# Notebook: a nanobody against an AHSA1-like domain from Armatimonadota

The target is an Activator of Hsp90 ATPase homologue 1/2-like C-terminal domain-containing protein from Armatimonadota, possibly one domain of a longer chain. The binder is a nanobody. Structures and changes in binding are computed here; nothing has been measured, and whether any design really binds is unknown.

Target sequence: MPAGKVIEIEREFQAPRELVFRAWTEEKHLMKWLCPKDFEVLFVTIDLRVGGSWRSGMKSPLGVTYVMRGIYIEIAYPQRLVFTHQWEDNTQPGHEPGHETLINVTLADLGERTKMRFKVSGLTTDESRDGQAQGWSEAFGNLEASLLREQELR

Starting binder sequence: DVQLVESGGGLVQPGGSLRLSCAASGRTFSSAIMGWFRQAPGKEREFVVAIDSFGGTADAVSLEGRFTISRDNAKNTVYLQINSLRPEDTAVYYCASATSASGKVVDLPSSMDYWGQGTLVTVSS

Structure prediction before any mutation:
């Protein structure tokens, strides 16, 4: 059993977990948050079923495009989403293009709030782990803002 | 605070190559956009090349790809490889970083938050 490197992030959101789950599984929501700070989401395409694929693209402030993709492994509304993740090309030094990792998202119900546990496993270097952890943490800031806006419209 | 210290400048022959280094301190290096700018005597500081937090790069088209940026996040260091040096490349070269780009144009000096003191490159004529 190889000792893969792991990202673990816990975050609370001021939203019911059903809304948080939808934010992870609907293209219109993902378009609003699935990128690091100062990046722009370009597209999100989802076939939301076990064995279905997902793909998303984002653009950095330098105009560089990064594309991610993967396959859904488990979809358990509203508490659990498991999917694979990989980068499509070799434009990201310190990341292993084509290397597949596993992402596990669990959502605990805290009433009108949600505790999310986010885990990435199968990373190979400290640099890739640390860089991806930073990117995900920044994306979760965007997610928090998006969830607050959604609730203000209700 | 972020501190940036360039090194590696000097006198070189036309057609030669030179590698500049920029040592960064501060907790935000790995998430920052890092860039190189240069200023020739009597001219405005101009964009050379930049690298984003994921390693993607953008360079000034007029420089014909002769300038290559790379980063080593483990060493908090950015490099500038300069190839096929010409007398007009003579300038003070500056390392710069931006920790907030807002999705805007980062090839302007005003978009950078921190600057090094510069290192002089002189290409003999």
């Amino acid at each position: 059993m190889p000792a893969g490197k792991v990202i673990e992030i816990e975050r609370e959101f001021q939203a019911p977990r059903e809304l948080v789950f939808r934010a992870w599984t609907e293209e219109k929501h993902l378009m609003k948050w699935l990128c690091p700070k100062d990046f722009e989401v370009l597209f999100v395409t989802i076939d939301l079923r076990v064995g279905g694929s997902w793909r998303s693209g984002m653009k950095s402030p330098l105009g560089v495009t990064y594309v991610m993709r993967g396959i859904y492994i488990e979809i358990a509304y509203p508490q659990r989403l498991v999917f694979t993740h990989q980068w499509e090309d070799n434009t990201q030094p310190g990341h292993e293009p084509g290397h597949e990792t596993l992402i596990n998202v669990t959502l605990a119900d805290l009433g009108e709030r949600t505790k999310m546990r986010f885990k990435v496993s199968g990373l190979t270097t400290d640099e890739s782990r640390d860089g991806q952890a930073q990117g995900w943490s920044e994306a979760f800031g965007n997610l928090e803002a998006s969830l607050l806006r959604e609730q203000e419209l209700r | 605070d972020v501190q940036l210290v360039e090194s590696g400048g000097g006198l070189v022959q036309p057609g030669g190559s030179l590698r500049l280094s920029c040592a960064a301190s501060g907790r935000t290096f790995s998430s920052a956009i890092m860039g190189w700018f240069r200023q020739a005597p009597g001219k405005e500081r101009e964009f050379v090349v930049a690298i984003d937090s994921f390693g993607g790069t953008a360079d000034a088209v007029s420089l014909e790809g002769r300038f290559t940026i790379s980063r080593d996040n483990a060493k908090n260091t950015v490099y500038l490889q300069i190839n096929s040096l010409r007398p007009e490349d003579t300038a003070v070269y500056y390392c710069a970083s931006a920790t907030s780009a807002s999705g805007k144009v980062v090839d302007l000096p005003s978009s950078m938050d921190y600057w090094g003191q510069g290192t002089l490159v002189t290409v003999s004529s």

The site combines strand residues around Met58 to Tyr66 with loops carrying Pro36 to Phe39, Pro61, Leu62 and Gln92 to His95, and a helix presenting Gln134 and Glu138. It is a greasy surface with polar and charged edges. In the starting model, binder Phe54 packs into the greasy part, while Asp52 hydrogen-bonds to target Ser60 and Tyr66. Ile33, Ala50 and Val106 cover Leu62, and the CDR3 backbone pairs with Lys37 and Asp38.

## 1. CDR2 positions 50, 54 and 55

The first candidate carries Ala50→Leu, Phe54→Glu and Gly55→Ile. Ala50 packs on target Leu62, Phe54 on Pro36, Phe39, Met58, Tyr66, Trp87 and Gln92, and Gly55 only grazes Tyr66 and Pro93.

The candidate is predicted to bind far worse, so the starting design remains the incumbent. The model finds no reliable placement, so new contacts cannot be read. A plausible reason is that Glu54 puts a negative charge where an aromatic ring sat among greasy residues.

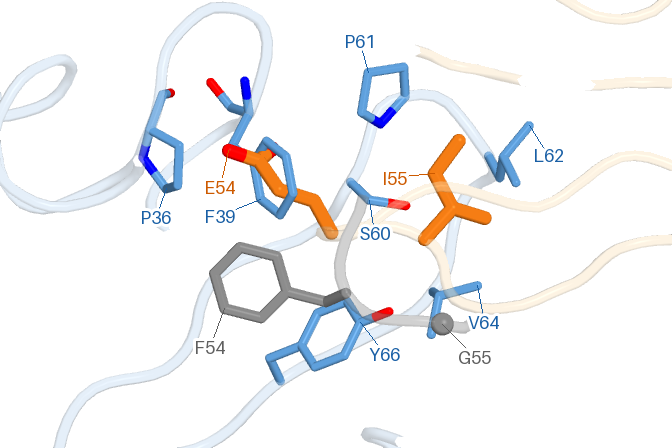
Phe54→Glu and Gly55→Ile near target Pro36, Phe39, Leu62 and Tyr66, laid onto the earlier pose, with the old side chains gray, the new ones orange and the target blue. Here and below, any dashes link polar atoms that lie close in one sampled model; the description keeps to bonds found in a majority of the models.

## 2. CDR2 positions 50, 52 and 54

This candidate combines Ala50→Gln, Asp52→Gln and Phe54→His. Ala50 and Phe54 have the packing roles just described; Asp52 hydrogen-bonds to target Ser60 and Tyr66 and packs on Leu62.

Computed binding goes down sharply, and the incumbent stays. Again no dependable pose emerges. Gln52 is polar but lacks aspartate's charge, and His54 is more polar than phenylalanine; either change could hurt, and the bundle cannot separate them.

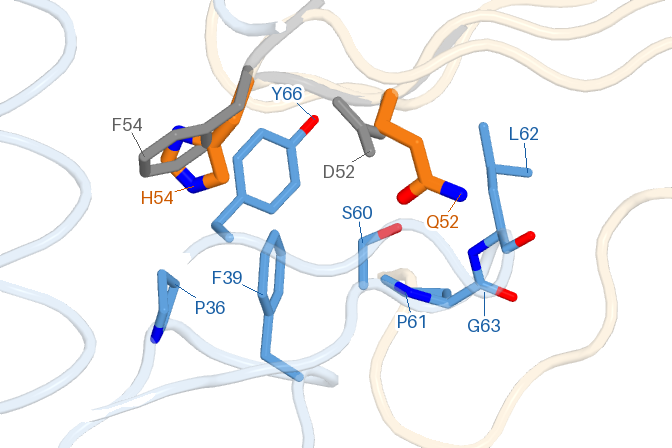
Asp52→Gln and Phe54→His near target Phe39, Ser60, Leu62 and Tyr66, laid onto the earlier pose.

## 3. Positions 56 and 100

The mutations are Gly56→Ile in CDR2 and Ser100→Phe in CDR3. Gly56 makes a backbone hydrogen bond to target Tyr66, and Ser100 lightly touches Lys37 and Asp38.

The pair ranks far lower than the incumbent, which is kept. The interface is not modelled with confidence. Both mutations add large greasy side chains, and the likely difficulty is bulk, notably at a glycine sitting close to the target.

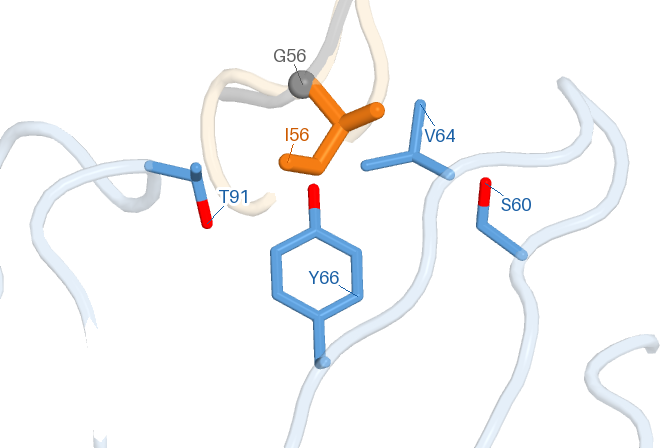
Gly56→Ile near target Ser60, Val64, Tyr66 and Thr91, laid onto the earlier pose.

## 4. Positions 54 and 111

Here Phe54→Ile comes with Ser111→Ala. Phe54 still has its broad packing on the greasy patch, while Ser111, in CDR3, has no steady target contact.

This candidate is predicted to strengthen binding and becomes the new incumbent. Ile54 keeps Pro36, Phe39 and Tyr66 but gives up Met58, Trp87 and Gln92. Asp52 now also packs on Phe39, and the Thr57 backbone hydrogen-bonds to Gln92, while the Ser102 backbone bond to Asp38 is lost. Perhaps a smaller greasy side chain serves this patch well enough to let its neighbors settle closer, though the contacts do not prove it.

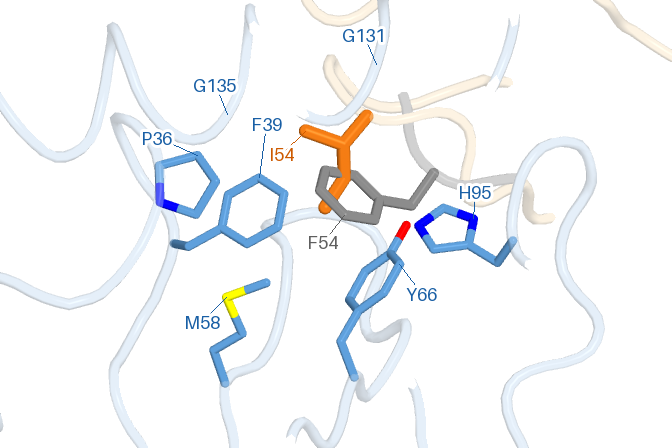
Phe54→Ile near target Pro36, Phe39, Met58, Tyr66 and His95.

## 5. Positions 30, 52 and 55

The next candidate has Ser30→Ala, Asp52→Glu and Gly55→Thr. Ser30 packs on target Gln134, Asp52 bonds to Ser60 and Tyr66, and Gly55 grazes Tyr66, Gln92 and Pro93.

It is predicted to destabilize the complex strongly, so the incumbent holds. No trustworthy pose results. Glu52 retains the negative charge, which suggests that its extra length, or the added bulk of Thr55, fits poorly.

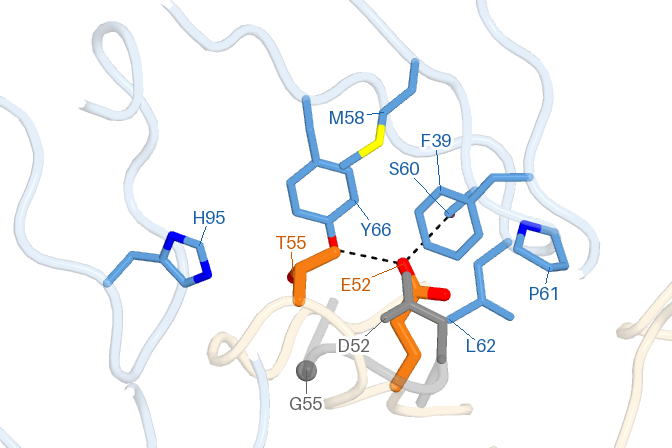
Asp52→Glu and Gly55→Thr near target Phe39, Ser60, Leu62, Tyr66 and His95.

## 6. Positions 30, 31 and 101

Two tyrosines and an arginine are introduced: Ser30→Tyr, Ser31→Tyr and Ala101→Arg. Ser30 packs on Gln134, Ser31 brushes Gln134 and Glu138, and Ala101 packs on Pro61 while its backbone bonds to Asp38.

The candidate ranks lower, and the incumbent is unchanged. Tyr30 still packs on Gln134, Tyr31 now packs on Glu138, and the Ile54 backbone gains a bond to His95. Arg101 keeps the backbone bond but loses Pro61, a possible cost of replacing a small nonpolar side chain with a long charged one.

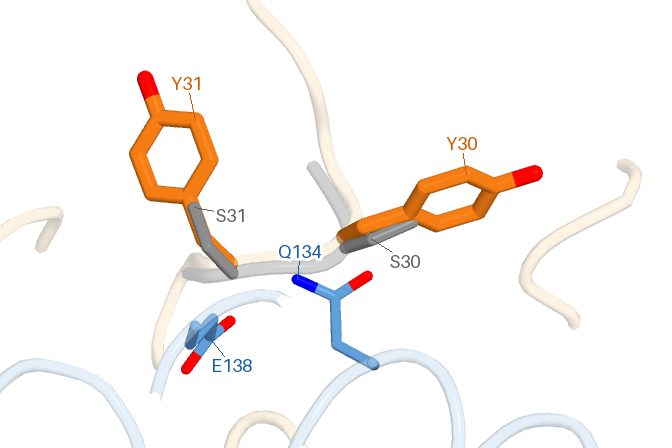
Ser30→Tyr and Ser31→Tyr near target Gln134 and Glu138.

## 7. Positions 33, 53 and 100

The mutations are Ile33→Val, Ser53→Tyr and Ser100→Val. Ile33 packs on target Pro61 and Leu62, Ser53 hydrogen-bonds to Glu138, and Ser100 lightly touches Lys37 and Asp38.

Binding is predicted to be much weaker; the incumbent stays. Yet Val33 keeps its contacts, Tyr53 packs on Pro36, Phe39, Gln134 and Glu138 and hydrogen-bonds to Glu138 and the Lys37 backbone, and Val100 reaches Asp38 and Pro61. Against this, Asp52 loses Phe39, Ile54 loses Pro36, and the Ala101 backbone loses Asp38. The contacts alone do not explain so large a drop.

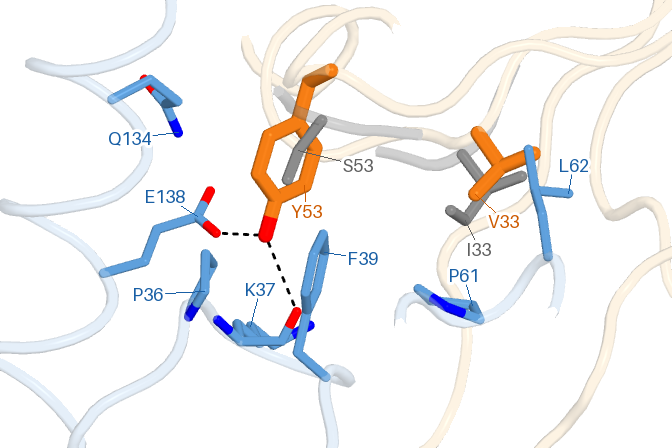
Ile33→Val and Ser53→Tyr near target Pro36, Phe39, Leu62, Gln134 and Glu138.

## 8. Positions 32, 104 and 106

This candidate joins Ala32→Ser, Lys104→Val and Val106→Lys. Ala32 and Lys104 have no steady target contact, whereas Val106 packs on Leu62.

Computed binding goes up, and all three mutations are carried forward. Val104 packs on target Lys59 and Gly63, and Val105 packs on Pro61 and forms a backbone-to-backbone hydrogen bond with it. Lys106 makes no steady contact, but Leu108 now packs on Leu62. The gain may come from nonpolar Val104 meeting the target while charged Lys106 stays off it.

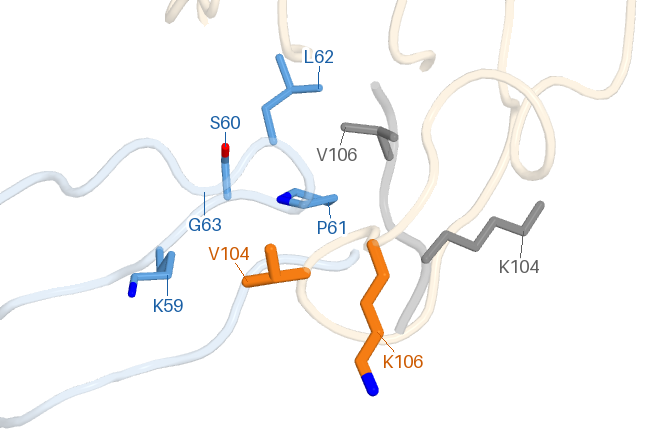
Lys104→Val and Val106→Lys near target Lys59, Pro61, Leu62 and Gly63, with the old binder laid onto the new pose.

## 9. Positions 52, 54 and 104

The set is Asp52→Glu, Ile54→Phe and Val104→Lys, the last two restoring starting residues. Asp52 packs on Phe39, Ser60 and Leu62 and bonds to Ser60 and Tyr66; Ile54 covers Pro36, Phe39 and Tyr66; Val104 packs on Lys59 and Gly63.

The candidate is predicted to bind far worse, leaving the incumbent in place. Glu52 keeps both hydrogen bonds, but the pose shifts. Phe54 packs on Phe39, Tyr66 and Gln92, Lys104 loses steady contact, and Ala58 gains Leu62. Ile33 drops Pro61, and the backbone bonds from Thr57 to Gln92 and Thr99 to Lys37 disappear. The longer Glu52 may contribute to the shift, but no single mutation can be blamed.

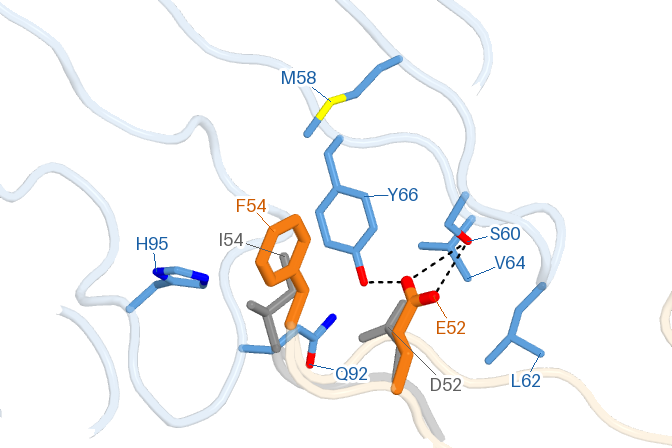
Asp52→Glu and Ile54→Phe near target Ser60, Leu62, Tyr66, Gln92 and His95, with the old binder laid onto the new pose.

## 10. CDR2 positions 55, 56 and 57

Three neighbors change: Gly55→Glu, Gly56→Phe and Thr57→Val. Gly55 only skims the target; Gly56 and Thr57 make backbone hydrogen bonds to Tyr66 and Gln92.

A steep loss of binding is predicted, and the incumbent is retained. The model offers no reliable arrangement. Large side chains in place of two glycines probably crowd this close-fitting turn.

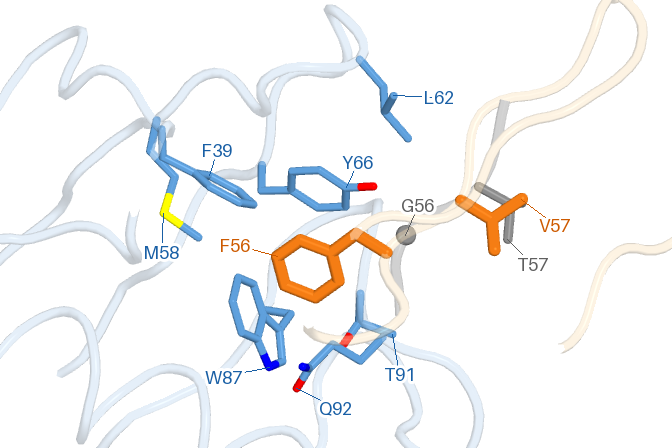
Gly56→Phe and Thr57→Val near target Phe39, Leu62, Tyr66, Trp87 and Gln92.

## 11. Positions 58, 98 and 99

The mutations are Ala58→Lys, Ala98→Leu and Thr99→Val. Ala58 barely reaches target Leu62, Ala98 has no steady contact, and the Thr99 backbone bonds to Lys37.

The candidate ranks higher and replaces the incumbent. Lys58 packs on Leu62, Val99 preserves its backbone bond, and Ser100 gains a hydrogen bond to Lys37; Leu98 still touches nothing steadily. The long carbon chain of Lys58 may help cover Leu62, though the three mutations are not separated.

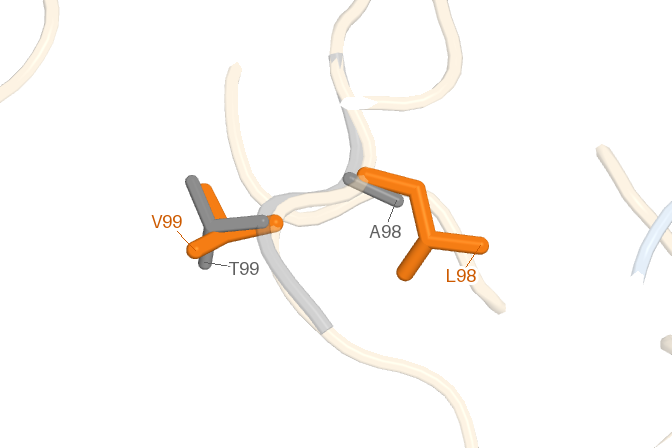
Ala98→Leu and Thr99→Val in CDR3, with no target residue close enough to be drawn.

## 12. Positions 33 and 56

Ile33→Val returns, now with Gly56→Asp. Ile33 packs on target Pro61 and Leu62; Gly56 supplies the backbone bond to Tyr66.

The pair is predicted to weaken binding greatly, so the incumbent stands. No confident interface is available. Since Val33 kept its packing in candidate 7, suspicion leans toward Asp56, which adds both a side chain and a charge.

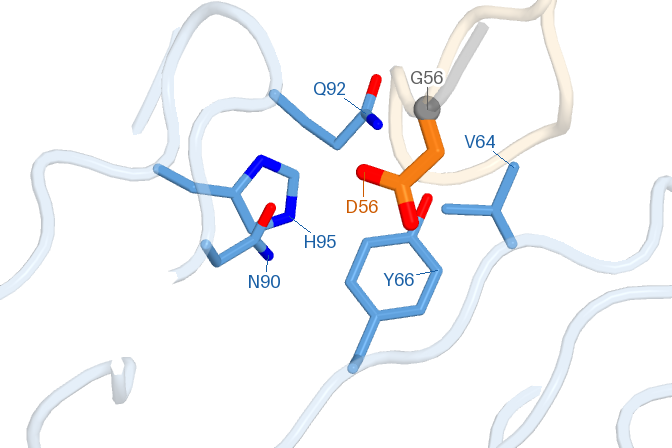
Gly56→Asp near target Val64, Tyr66, Asn90, Gln92 and His95, laid onto the earlier pose.

## 13. Positions 31, 105 and 108

This candidate contains Ser31→Phe, Val105→Ile and Leu108→Pro. Ser31 brushes Gln134 and Glu138, Val105 packs on and backbone-bonds with Pro61, and Leu108 packs on Leu62.

Predicted binding is essentially unchanged, and the incumbent is kept. Phe31 and Pro108 have no steady contact, and Ile105 keeps only its backbone bond. The Ile54 backbone gains His95 as the Thr57 side chain loses its bond to Gln92. Gains and losses may roughly cancel.

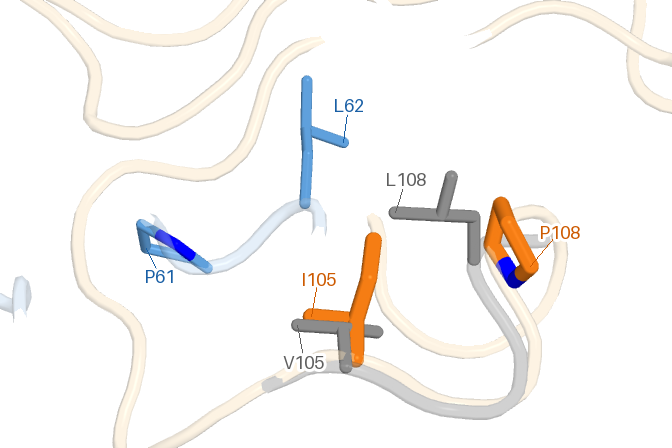
Val105→Ile and Leu108→Pro near target Pro61 and Leu62.

## 14. CDR2 positions 50, 52 and 58

Here Ala50→Glu, Asp52→Val and Lys58→Leu are combined. Ala50 and Lys58 pack on target Leu62, and Asp52 bonds to Ser60 and Tyr66.

The complex is predicted to be strongly destabilized; the incumbent remains. Its pose cannot be trusted. Val52 has no polar group to replace aspartate's hydrogen bonds, a likely part of the loss.

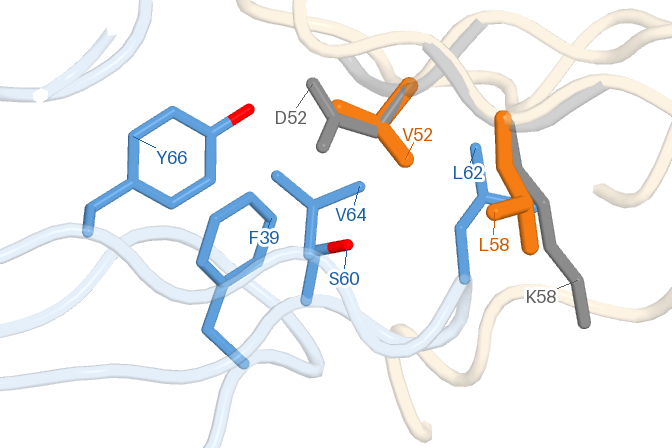
Asp52→Val and Lys58→Leu near target Phe39, Ser60, Leu62, Val64 and Tyr66, laid onto the earlier pose.

## 15. CDR2 positions 53, 54 and 57

The mutations are Ser53→Asn, Ile54→Leu and Thr57→Tyr. Ser53 grazes Pro36, Phe39, Gln134 and Glu138, Ile54 packs on Pro36, Phe39 and Tyr66, and Thr57 bonds to Gln92 through both backbone and side chain.

This candidate is predicted to bind worse, and the incumbent is not replaced. Asn53 bonds to Glu138, and Leu54 keeps its packing while its backbone gains His95. Tyr57, however, loses both bonds to Gln92, Asp52 loses Phe39, and Ser100 loses Lys37. Those polar losses may outweigh the gains.

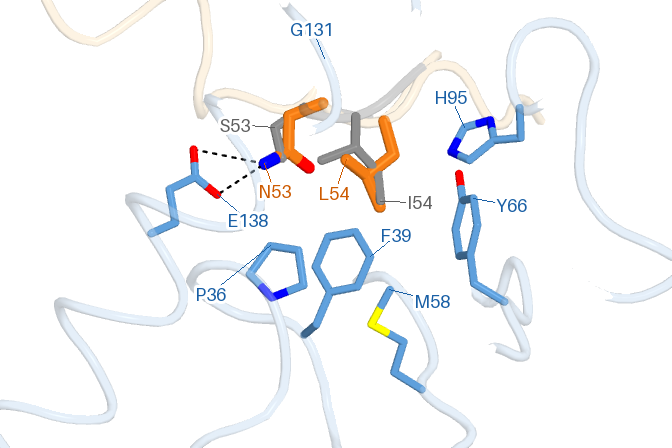
Ser53→Asn and Ile54→Leu near target Pro36, Phe39, Tyr66, His95 and Glu138.

## The final design

The overall best is candidate 11, predicted to bind far better than the starting design. It carries Ala32→Ser, Phe54→Ile, Ala58→Lys, Ala98→Leu, Thr99→Val, Lys104→Val, Val106→Lys and Ser111→Ala.

Final binder sequence: DVQLVESGGGLVQPGGSLRLSCAASGRTFSSSIMGWFRQAPGKEREFVVAIDSIGGTKDAVSLEGRFTISRDNAKNTVYLQINSLRPEDTAVYYCASLVSASGVVKDLPSAMDYWGQGTLVTVSS

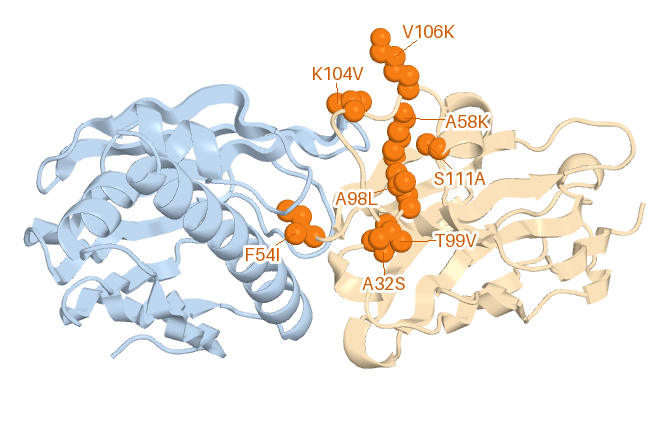
The whole final complex, with the target pale blue, the binder pale orange and the side chains that differ from the start shown as orange spheres.

## What this target wants from a binder

The predictions favor a compact, greasy CDR2 contact flanked by precise polar ones. At 54, isoleucine suits Pro36, Phe39 and Tyr66; glutamate and histidine appear only in much weaker candidates, and leucine keeps the packing without an overall gain. At 52, aspartate serves Ser60 and Tyr66, and every candidate with glutamine, glutamate or valine there fares far worse.

Small residues look best at 50, 55 and 56: all larger replacements coincide with large losses, though always alongside other mutations. Threonine at 57 is worth keeping for Gln92, and lysine at 58 for covering Leu62.

In CDR3, the model favors nonpolar Val104 beside Lys59 and Gly63, Val105 at Pro61, and small Ala101, with backbone bonds to Lys37 and Asp38 preserved. Leu108 covers Leu62 but may be replaceable. In CDR1, Ile33 packs on Pro61 and Leu62, and larger aromatics at 31 bring no predicted gain. What to avoid, with the doubt that bundled mutations leave, is charge in the greasy patch, bulk at the CDR2 glycines, and new contacts bought by disturbing Asp52 or the CDR3 backbone.